Nanobody mutations against an SRPBCC domain-containing protein

The target is an SRPBCC domain-containing protein from Terriglobales.

Target sequence: MGTATAPKAQQNLQVLEVVREVEIAASIDIVFETVLEQLGPMLSCGEDAPLLDMKLEAWPGGRWFRDLGNGAGHLWGHVQAIRPPELLELHGPMFMSAAATSHVQFRLQEVDGLTRLDFSHRAMGLIPLELQDGVDVNQGWTNYFAKLRGCVDKRLKP

Starting nanobody (numbered sequentially, not by an antibody scheme): EVQLLESGGGLVQPGGSLRLSCAASGFISDDDVLSWVRQAPGKGPEWVSGIRVYGGKTYYADSVKGRFTISRDNSKNTLYLQMNSLRAEDTAVYYCARYTEKQLFGGGAYRGQGTLVTVSS

Folding the sequences together gives this model.
Amino acid sequence: MGTATAPKAQQNLQVLEVVREVEIAASIDIVFETVLEQLGPMLSCGEDAPLLDMKLEAWPGGRWFRDLGNGAGHLWGHVQAIRPPELLELHGPMFMSAAATSHVQFRLQEVDGLTRLDFSHRAMGLIPLELQDGVDVNQGWTNYFAKLRGCVDKRLKP
Amino acid sequence: EVQLLESGGGLVQPGGSLRLSCAASGFISDDDVLSWVRQAPGKGPEWVSGIRVYGGKTYYADSVKGRFTISRDNSKNTLYLQMNSLRAEDTAVYYCARYTEKQLFGGGAYRGQGTLVTVSS
Repeated sequence: MGTATAPKAQQNLQVLEVVREVEIAASIDIVFETVLEQLGPMLSCGEDAPLLDMKLEAWPGGRWFRDLGNGAGHLWGHVQAIRPPELLELHGPMFMSAAATSHVQFRLQEVDGLTRLDFSHRAMGLIPLELQDGVDVNQGWTNYFAKLRGCVDKRLKP
Repeated sequence: EVQLLESGGGLVQPGGSLRLSCAASGFISDDDVLSWVRQAPGKGPEWVSGIRVYGGKTYYADSVKGRFTISRDNSKNTLYLQMNSLRAEDTAVYYCARYTEKQLFGGGAYRGQGTLVTVSS
């Protein structure tokens, strides 16, 4: 019995990683709640664009998804772990319609009266070619954290 | 690749109206949000309005709500911004912008060269 020939295409699994270390001048509870809000309905805290109709069900196994109505949408993933106010982990493909997945982690701690946020996003799989250099993913998280700071500042105004 | 070309800017008196247009060429996904962003002299970009390609839901910044109307003509692949009751603080270069899910939360939007709106007596 002959051996079947493997598929001709040589597809390498890809990985990418975004890591941030962010300090925010606010209590850990305020920062954590703002993290959840800025992953969910994309509430405007300033003049930044409302980006997408995202929803986050903030409990273990809760959905992180875009709801377009009429049964349409895009599942970005699920909550893998959540321990308020210190930890949020998300798992899933996010915006990728591809054979790839992500692990996203927000870890918070109070240090010297500030909140330190250690962030990582790791993706692996057959990552779409246009995303493999990490430029768009990095820019997106840069914009996320800029918005997060702005939203925290608004919450602190008397 | 998507190319965006804004037009319709000009000089207008306070209280006046203008209609901006944005001609898009190339592919626009149903998943996209098309927007208007403005930048006043010496200030950072400010998002003004957006429309979701799928379903046509519209969004407005508080500063323009009730005065501006965003719309889209799918047959001409054209985005519009009707600006009424214009004020001096609306003076800015207005950009048409495209936001995608790939850019996580809309960052790094594709946009054109802009069209200048000046509101002055």

Every structure and effect reported here comes from computational prediction rather than measurement.

Round 1. The binder receives Y54M, E101W and Q103Y. Its Y54, in CDR2, rests against target L68 and A72. In CDR3, E101 forms a salt bridge with target R66 and hydrogen bonds to H74 and W76, while Q103 grazes target D136 and G140. Predicted affinity falls sharply, and the starting sequence remains the working design. The variant cannot be placed reliably on the target. Losing the glutamate's polar network is a plausible cause, though the three effects cannot be separated.

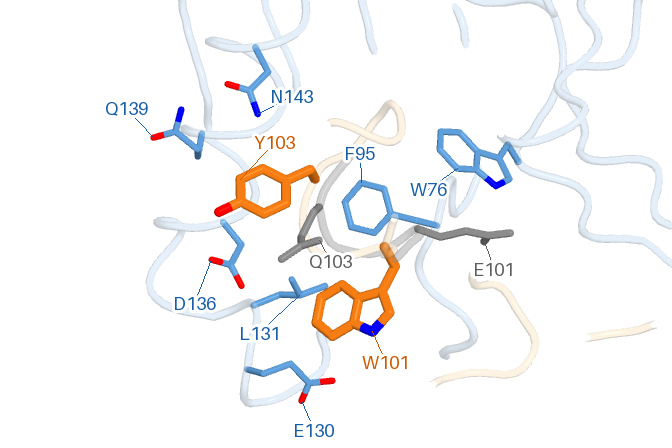
E101W and Q103Y near target W76, F95 and D136, with old side chains in gray, new ones in orange and target residues in blue. Dashes in these pictures mark polar contacts in a single prediction; the discussion ignores those that don't recur across predictions.

Round 2. G108F replaces a CDR3 glycine that only brushes target N143. The mutation is dropped because predicted affinity falls. No dependable binding geometry emerges to explain why, but a ring may crowd the loop or restrict its backbone.

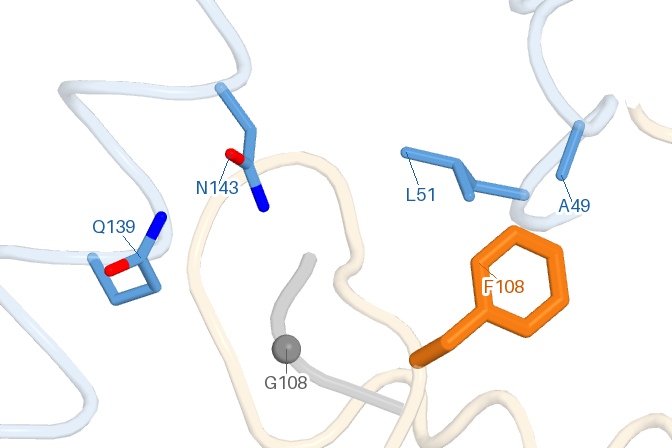
G108F, laid onto the earlier design's pose, near target A49, L51, Q139 and N143.

Round 3. Y54S, K102P and G106K come together. Binder Y54 contacts target L68 and A72; in CDR3, K102 pairs with target E130 and G106 has no steady partner. A large fall in predicted affinity follows, and none is kept. The variant's position is too uncertain to assign contacts. Proline could distort CDR3 as well as removing a salt bridge, but either other mutation may contribute.

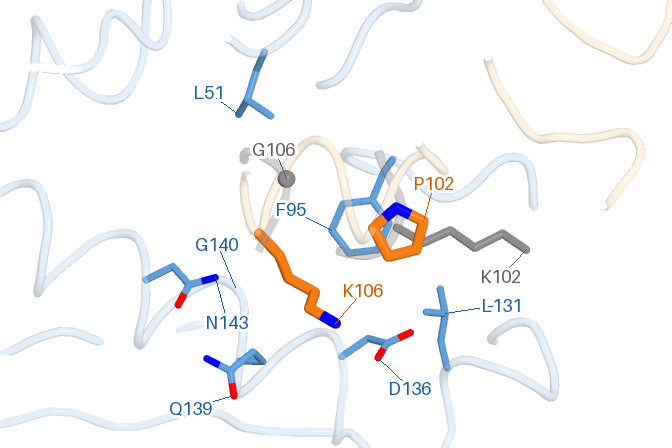
G106K and K102P near target F95, L131, D136 and G140.

Round 4. The mutations are R52H, Y59E and Y99W. In CDR2, R52 makes a salt bridge with target D53 and hydrogen bonds to the backbone of target D67 and L68, while Y59 touches target P50 and bonds to D53. Y99, in CDR3, skims target L51. Predicted affinity is about unchanged, so the working design stays. H52 hydrogen bonds to target R66, and E59 and W99 find no lasting partners. The original CDR2 contacts appear replaceable here, perhaps partly offset by the new bond.

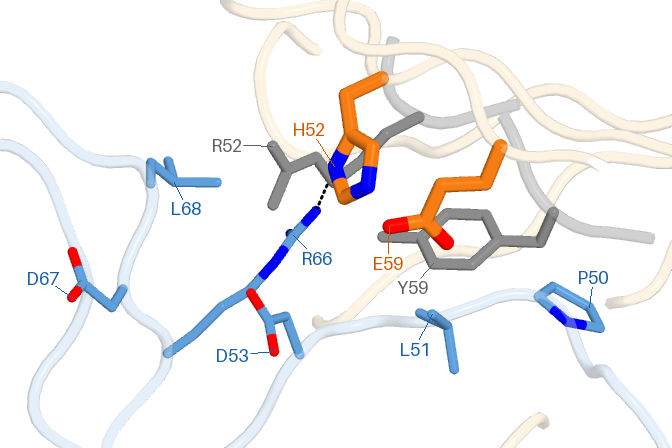
R52H and Y59E near target P50, D53, R66 and L68.

Round 5. R52S, Q103S and L104F alter the arginine paired with target D53, the glutamine beside target D136, and a CDR3 leucine lying against target W76, M94, F95, G140 and W141. Predicted affinity holds roughly level, and the set is not adopted. The binder shifts, placing F104 against target L39, M42, L52, W64 and W76, while neither serine makes steady contact. New hydrophobic packing may balance the lost interactions.

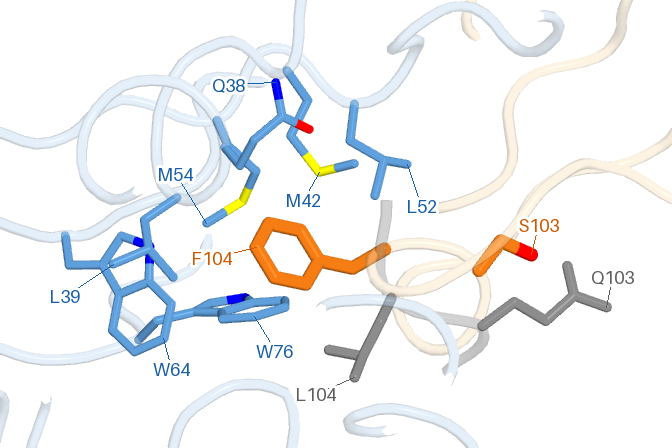
L104F and Q103S, with the old binder laid onto the new pose, near target L39, M42, W64 and W76.

Round 6. This round combines Y54F, F105I and G106S. Binder Y54 lies on target L68 and A72, G106 lacks a regular contact, and F105 of CDR3 sits among target L39, M42, W64, W76, W141 and Y144. Predicted affinity falls, and all three are discarded. F54 retains the tyrosine's contacts and S106 grazes target N143 and K147, but I105 reaches only Y144. Poorer filling of this hydrophobic pocket is a likely reason, although it is not tested alone here.

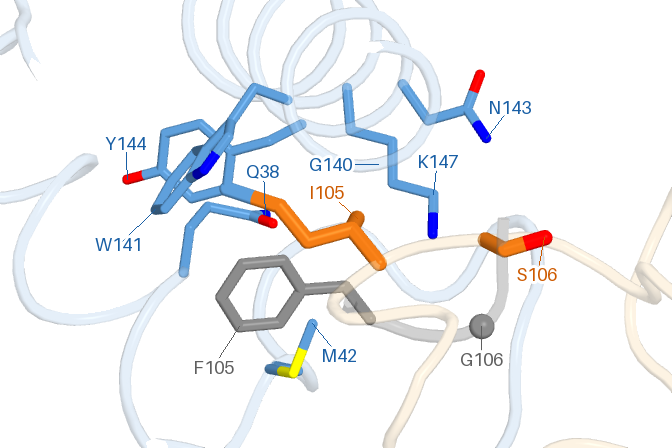
F105I and G106S near target M42, W141, N143 and Y144.

Round 7. T58K, K102Y and G106F are introduced. Neither T58, in CDR2, nor G106 contacts the target consistently, and K102 has its salt bridge to target E130. Predicted affinity rises, making this the working design. In a shifted pose, F106 lies against target F95, G140, W141 and Y144. Y102 meets target F95, L131 and D136, hydrogen bonding to the D136 backbone, while K58 has no steady partner. Added aromatic packing may explain the gain, but this round cannot credit any single mutation.

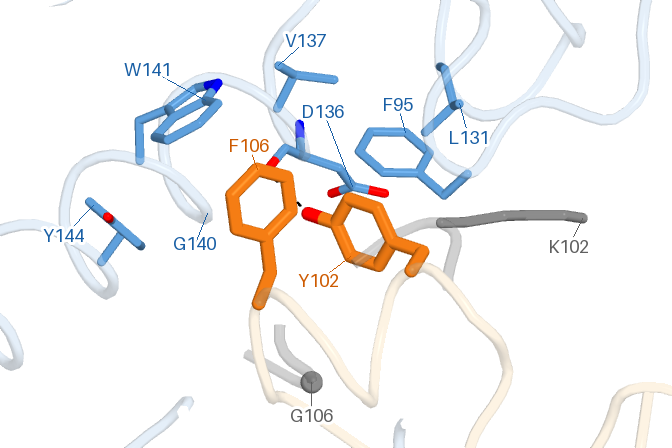
K102Y and G106F near target F95, L131, D136, W141 and Y144.

Round 8. G55P changes a CDR2 glycine with no stable target contact. There is little change in predicted affinity, and glycine stays. P55 leans on target L68 and framework W47 gains target A49, but binder R52 loses its salt bridge to target D53 and some packing elsewhere disappears. The gains and losses may cancel.

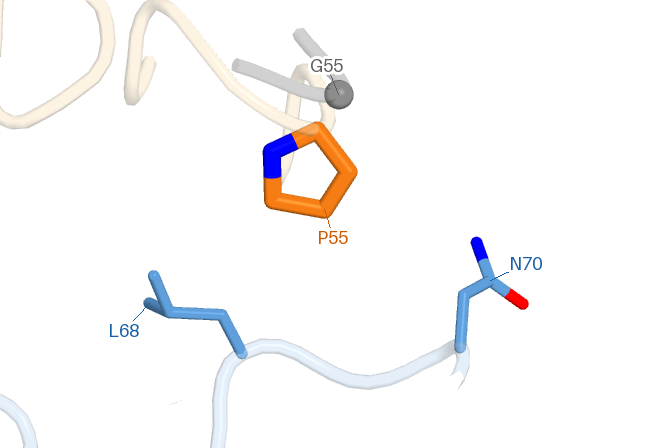
G55P near target L68 and N70.

Round 9. The binder takes V33L, K57Y and E101Y. V33, in CDR1, touches target L51; K57, in CDR2, pairs with target D53; and E101 engages target R66, H74, W76 and F95. With these mutations predicted affinity falls, so they are set aside. L33 loses steady contact, Y57 just reaches target N70, and Y101 touches target F95 and hydrogen bonds to E130. That bond probably cannot make up for two lost salt bridges and the glutamate's hydrogen bonds, though each mutation's share is unknown.

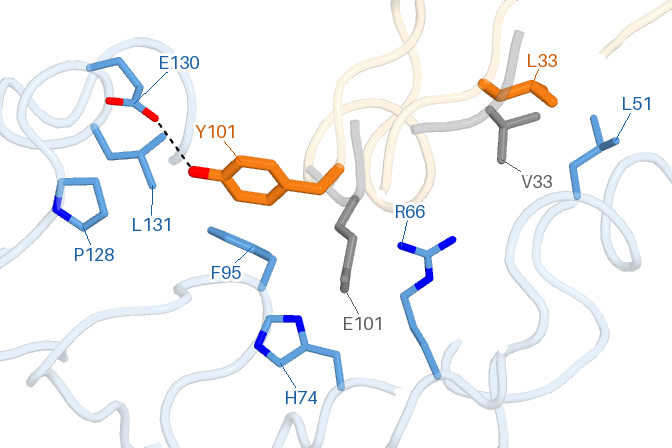
E101Y and V33L near target L51, R66, H74, F95 and E130.

Round 10. F106G removes the ring lying against target F95, G140, W141 and Y144. Predicted affinity falls, and F106 is retained. Glycine makes only glancing contact with target Q139, G140 and N143. This single reversion supports a contribution from F106 in round 7, probably through covering nonpolar surface that glycine cannot reach.

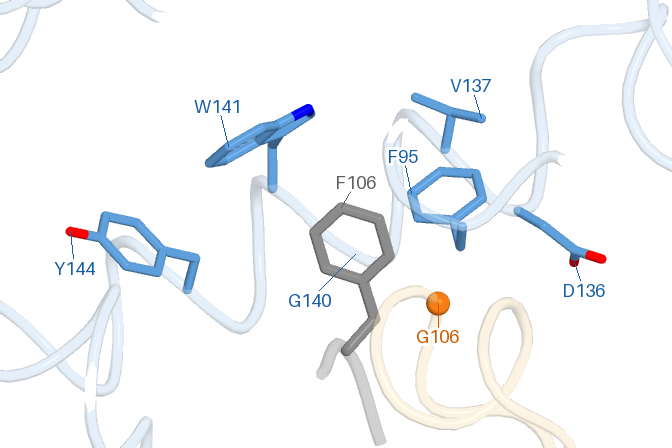
F106G near target F95, G140, W141 and Y144.

Round 11. F105I is now made alone, replacing a ring surrounded by target L39, L43, W64, W76, W141 and Y144. Predicted affinity stays about the same, and the working design keeps F105. Isoleucine settles against target L51, W76 and F95, as neighbouring contacts rearrange. It finds more partners than in round 6, and F106 may now supply enough packing to make the smaller residue tolerable.

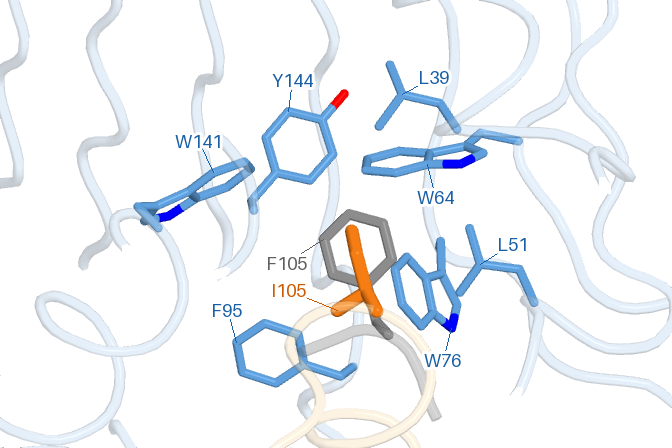
F105I near target L39, L51, W76, F95 and W141.

Round 12. K58T reverts a CDR2 lysine that has no consistent target partner. The result is no clear change in predicted affinity, so K58 is carried forward. Threonine has no steady partner either, suggesting that T58K contributes little to the gain in round 7.

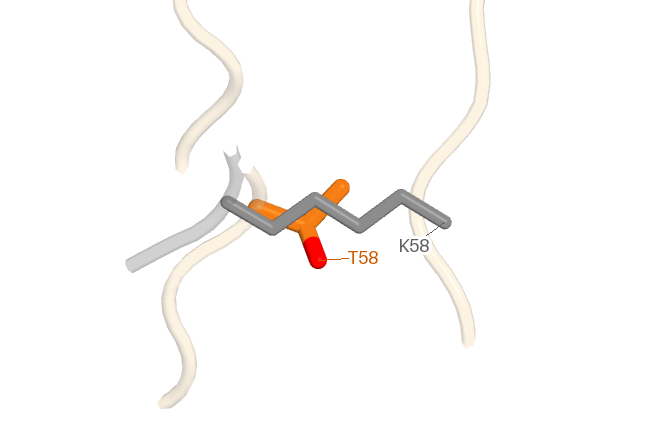
K58T, with no target residue close enough to be drawn.

Round 13. F106Y adds a hydroxyl to the ring that contacts target F95, G140, W141 and Y144. Predicted affinity falls, leaving phenylalanine in place. Y106 loses Y144 but keeps the other three, hydrogen bonds to W141 and makes a backbone hydrogen bond with target N143. These bonds may not repay the cost of fitting a polar group into largely nonpolar surroundings.

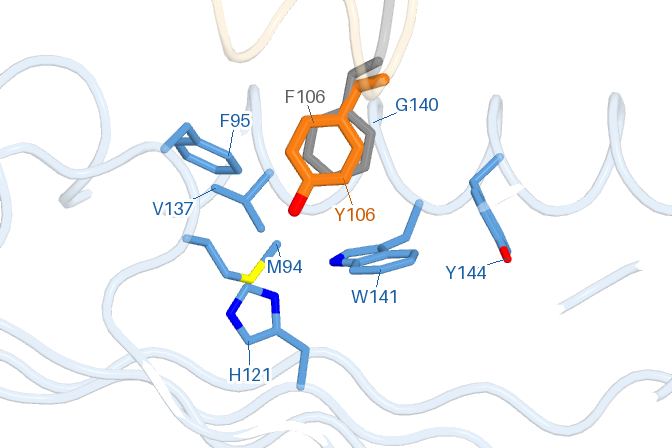
F106Y near target M94, F95, G140, W141 and Y144.

Round 14. F105V puts valine where the binder's ring meets target L39, L43, W64, W76, W141 and Y144. This brings a fall in predicted affinity and is not kept. V105 contacts only target W76. One carbon smaller than the isoleucine tolerated in round 11, valine seems too short to fill the pocket or reach alternative partners.

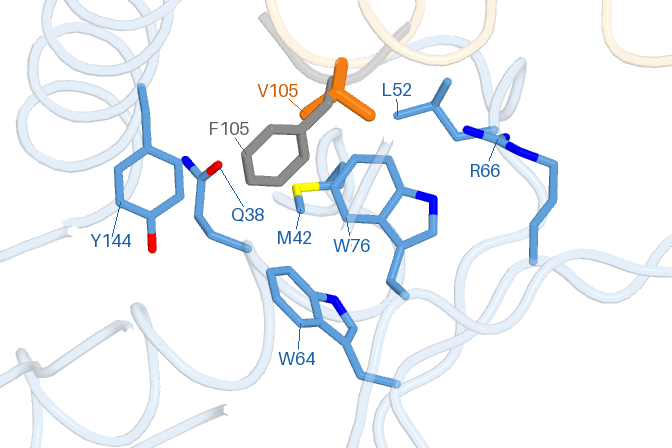
F105V near target M42, L52, W64, W76 and Y144.

Round 15. Y102K restores lysine where the binder's tyrosine touches target F95, L131 and D136 and bonds to the D136 backbone. Predicted affinity rises, and the mutation joins the working design. K102 still contacts F95 and now forms a salt bridge with D136 instead of its original partner, target E130. In the shifted pose, lysine appears to suit both neighbours, offering its aliphatic stem to the ring and its charge to the acid.

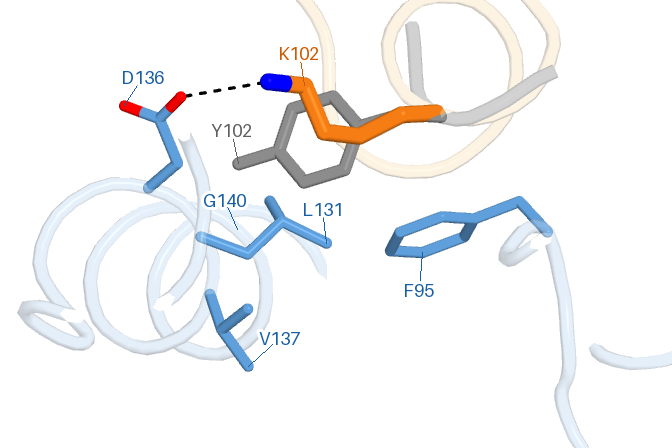
Y102K near target F95, L131 and D136.

Round 16. G55P is tried on the updated working design, where G55 still lacks a steady contact. This time predicted affinity falls, and glycine remains. Proline only skims target L68, while binder R52 loses its hydrogen bond to the L68 backbone and K57 loses its salt bridge to target D53. A stiffer CDR2 may disturb these bonds, with less packing in return than in round 8.

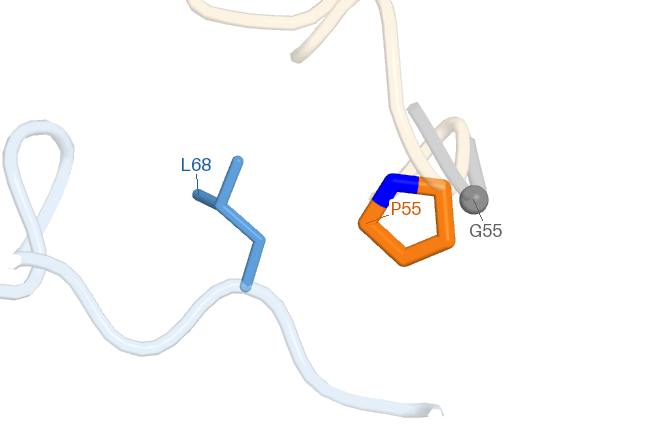
G55P near target L68.

The best design is the one from round 15, which differs from the start by T58K and G106F. Its predicted affinity is far higher than the starting design's, although the modelled interface is only moderately confident.

Final sequence: EVQLLESGGGLVQPGGSLRLSCAASGFISDDDVLSWVRQAPGKGPEWVSGIRVYGGKKYYADSVKGRFTISRDNSKNTLYLQMNSLRAEDTAVYYCARYTEKQLFFGGAYRGQGTLVTVSS

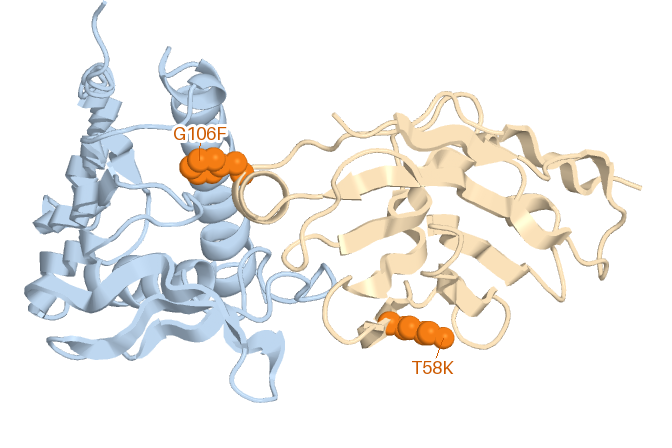
The final complex, with the target in pale blue, the binder in pale orange and the side chains changed by T58K and G106F as orange spheres.

Against this target, the predictions favor a hydrophobic CDR3 segment supported by complementary charges. Binder position 106 does best with phenylalanine against target F95, G140 and W141, ahead of glycine or tyrosine. Position 105 needs a sizeable hydrophobic side chain near target W76: phenylalanine serves, as does isoleucine in a design carrying F106. Alongside them, L104 covers target L51 and L52. The favored charges are glutamate at 101, facing target R66, H74 and W76, and lysine at 102, facing target D136, although E101 is only ever replaced together with other residues.

Outside CDR3, binder V33, W47 and Y54 add packing on target A49, L51, L68 and A72. Binder R52, K57 and Y59 converge on target D53, though R52 and Y59 appear replaceable in the starting design, and position 58 accepts threonine or lysine. The predictions argue against valine at 105, phenylalanine at 108, proline at 55 and combinations that put an aromatic residue at 101.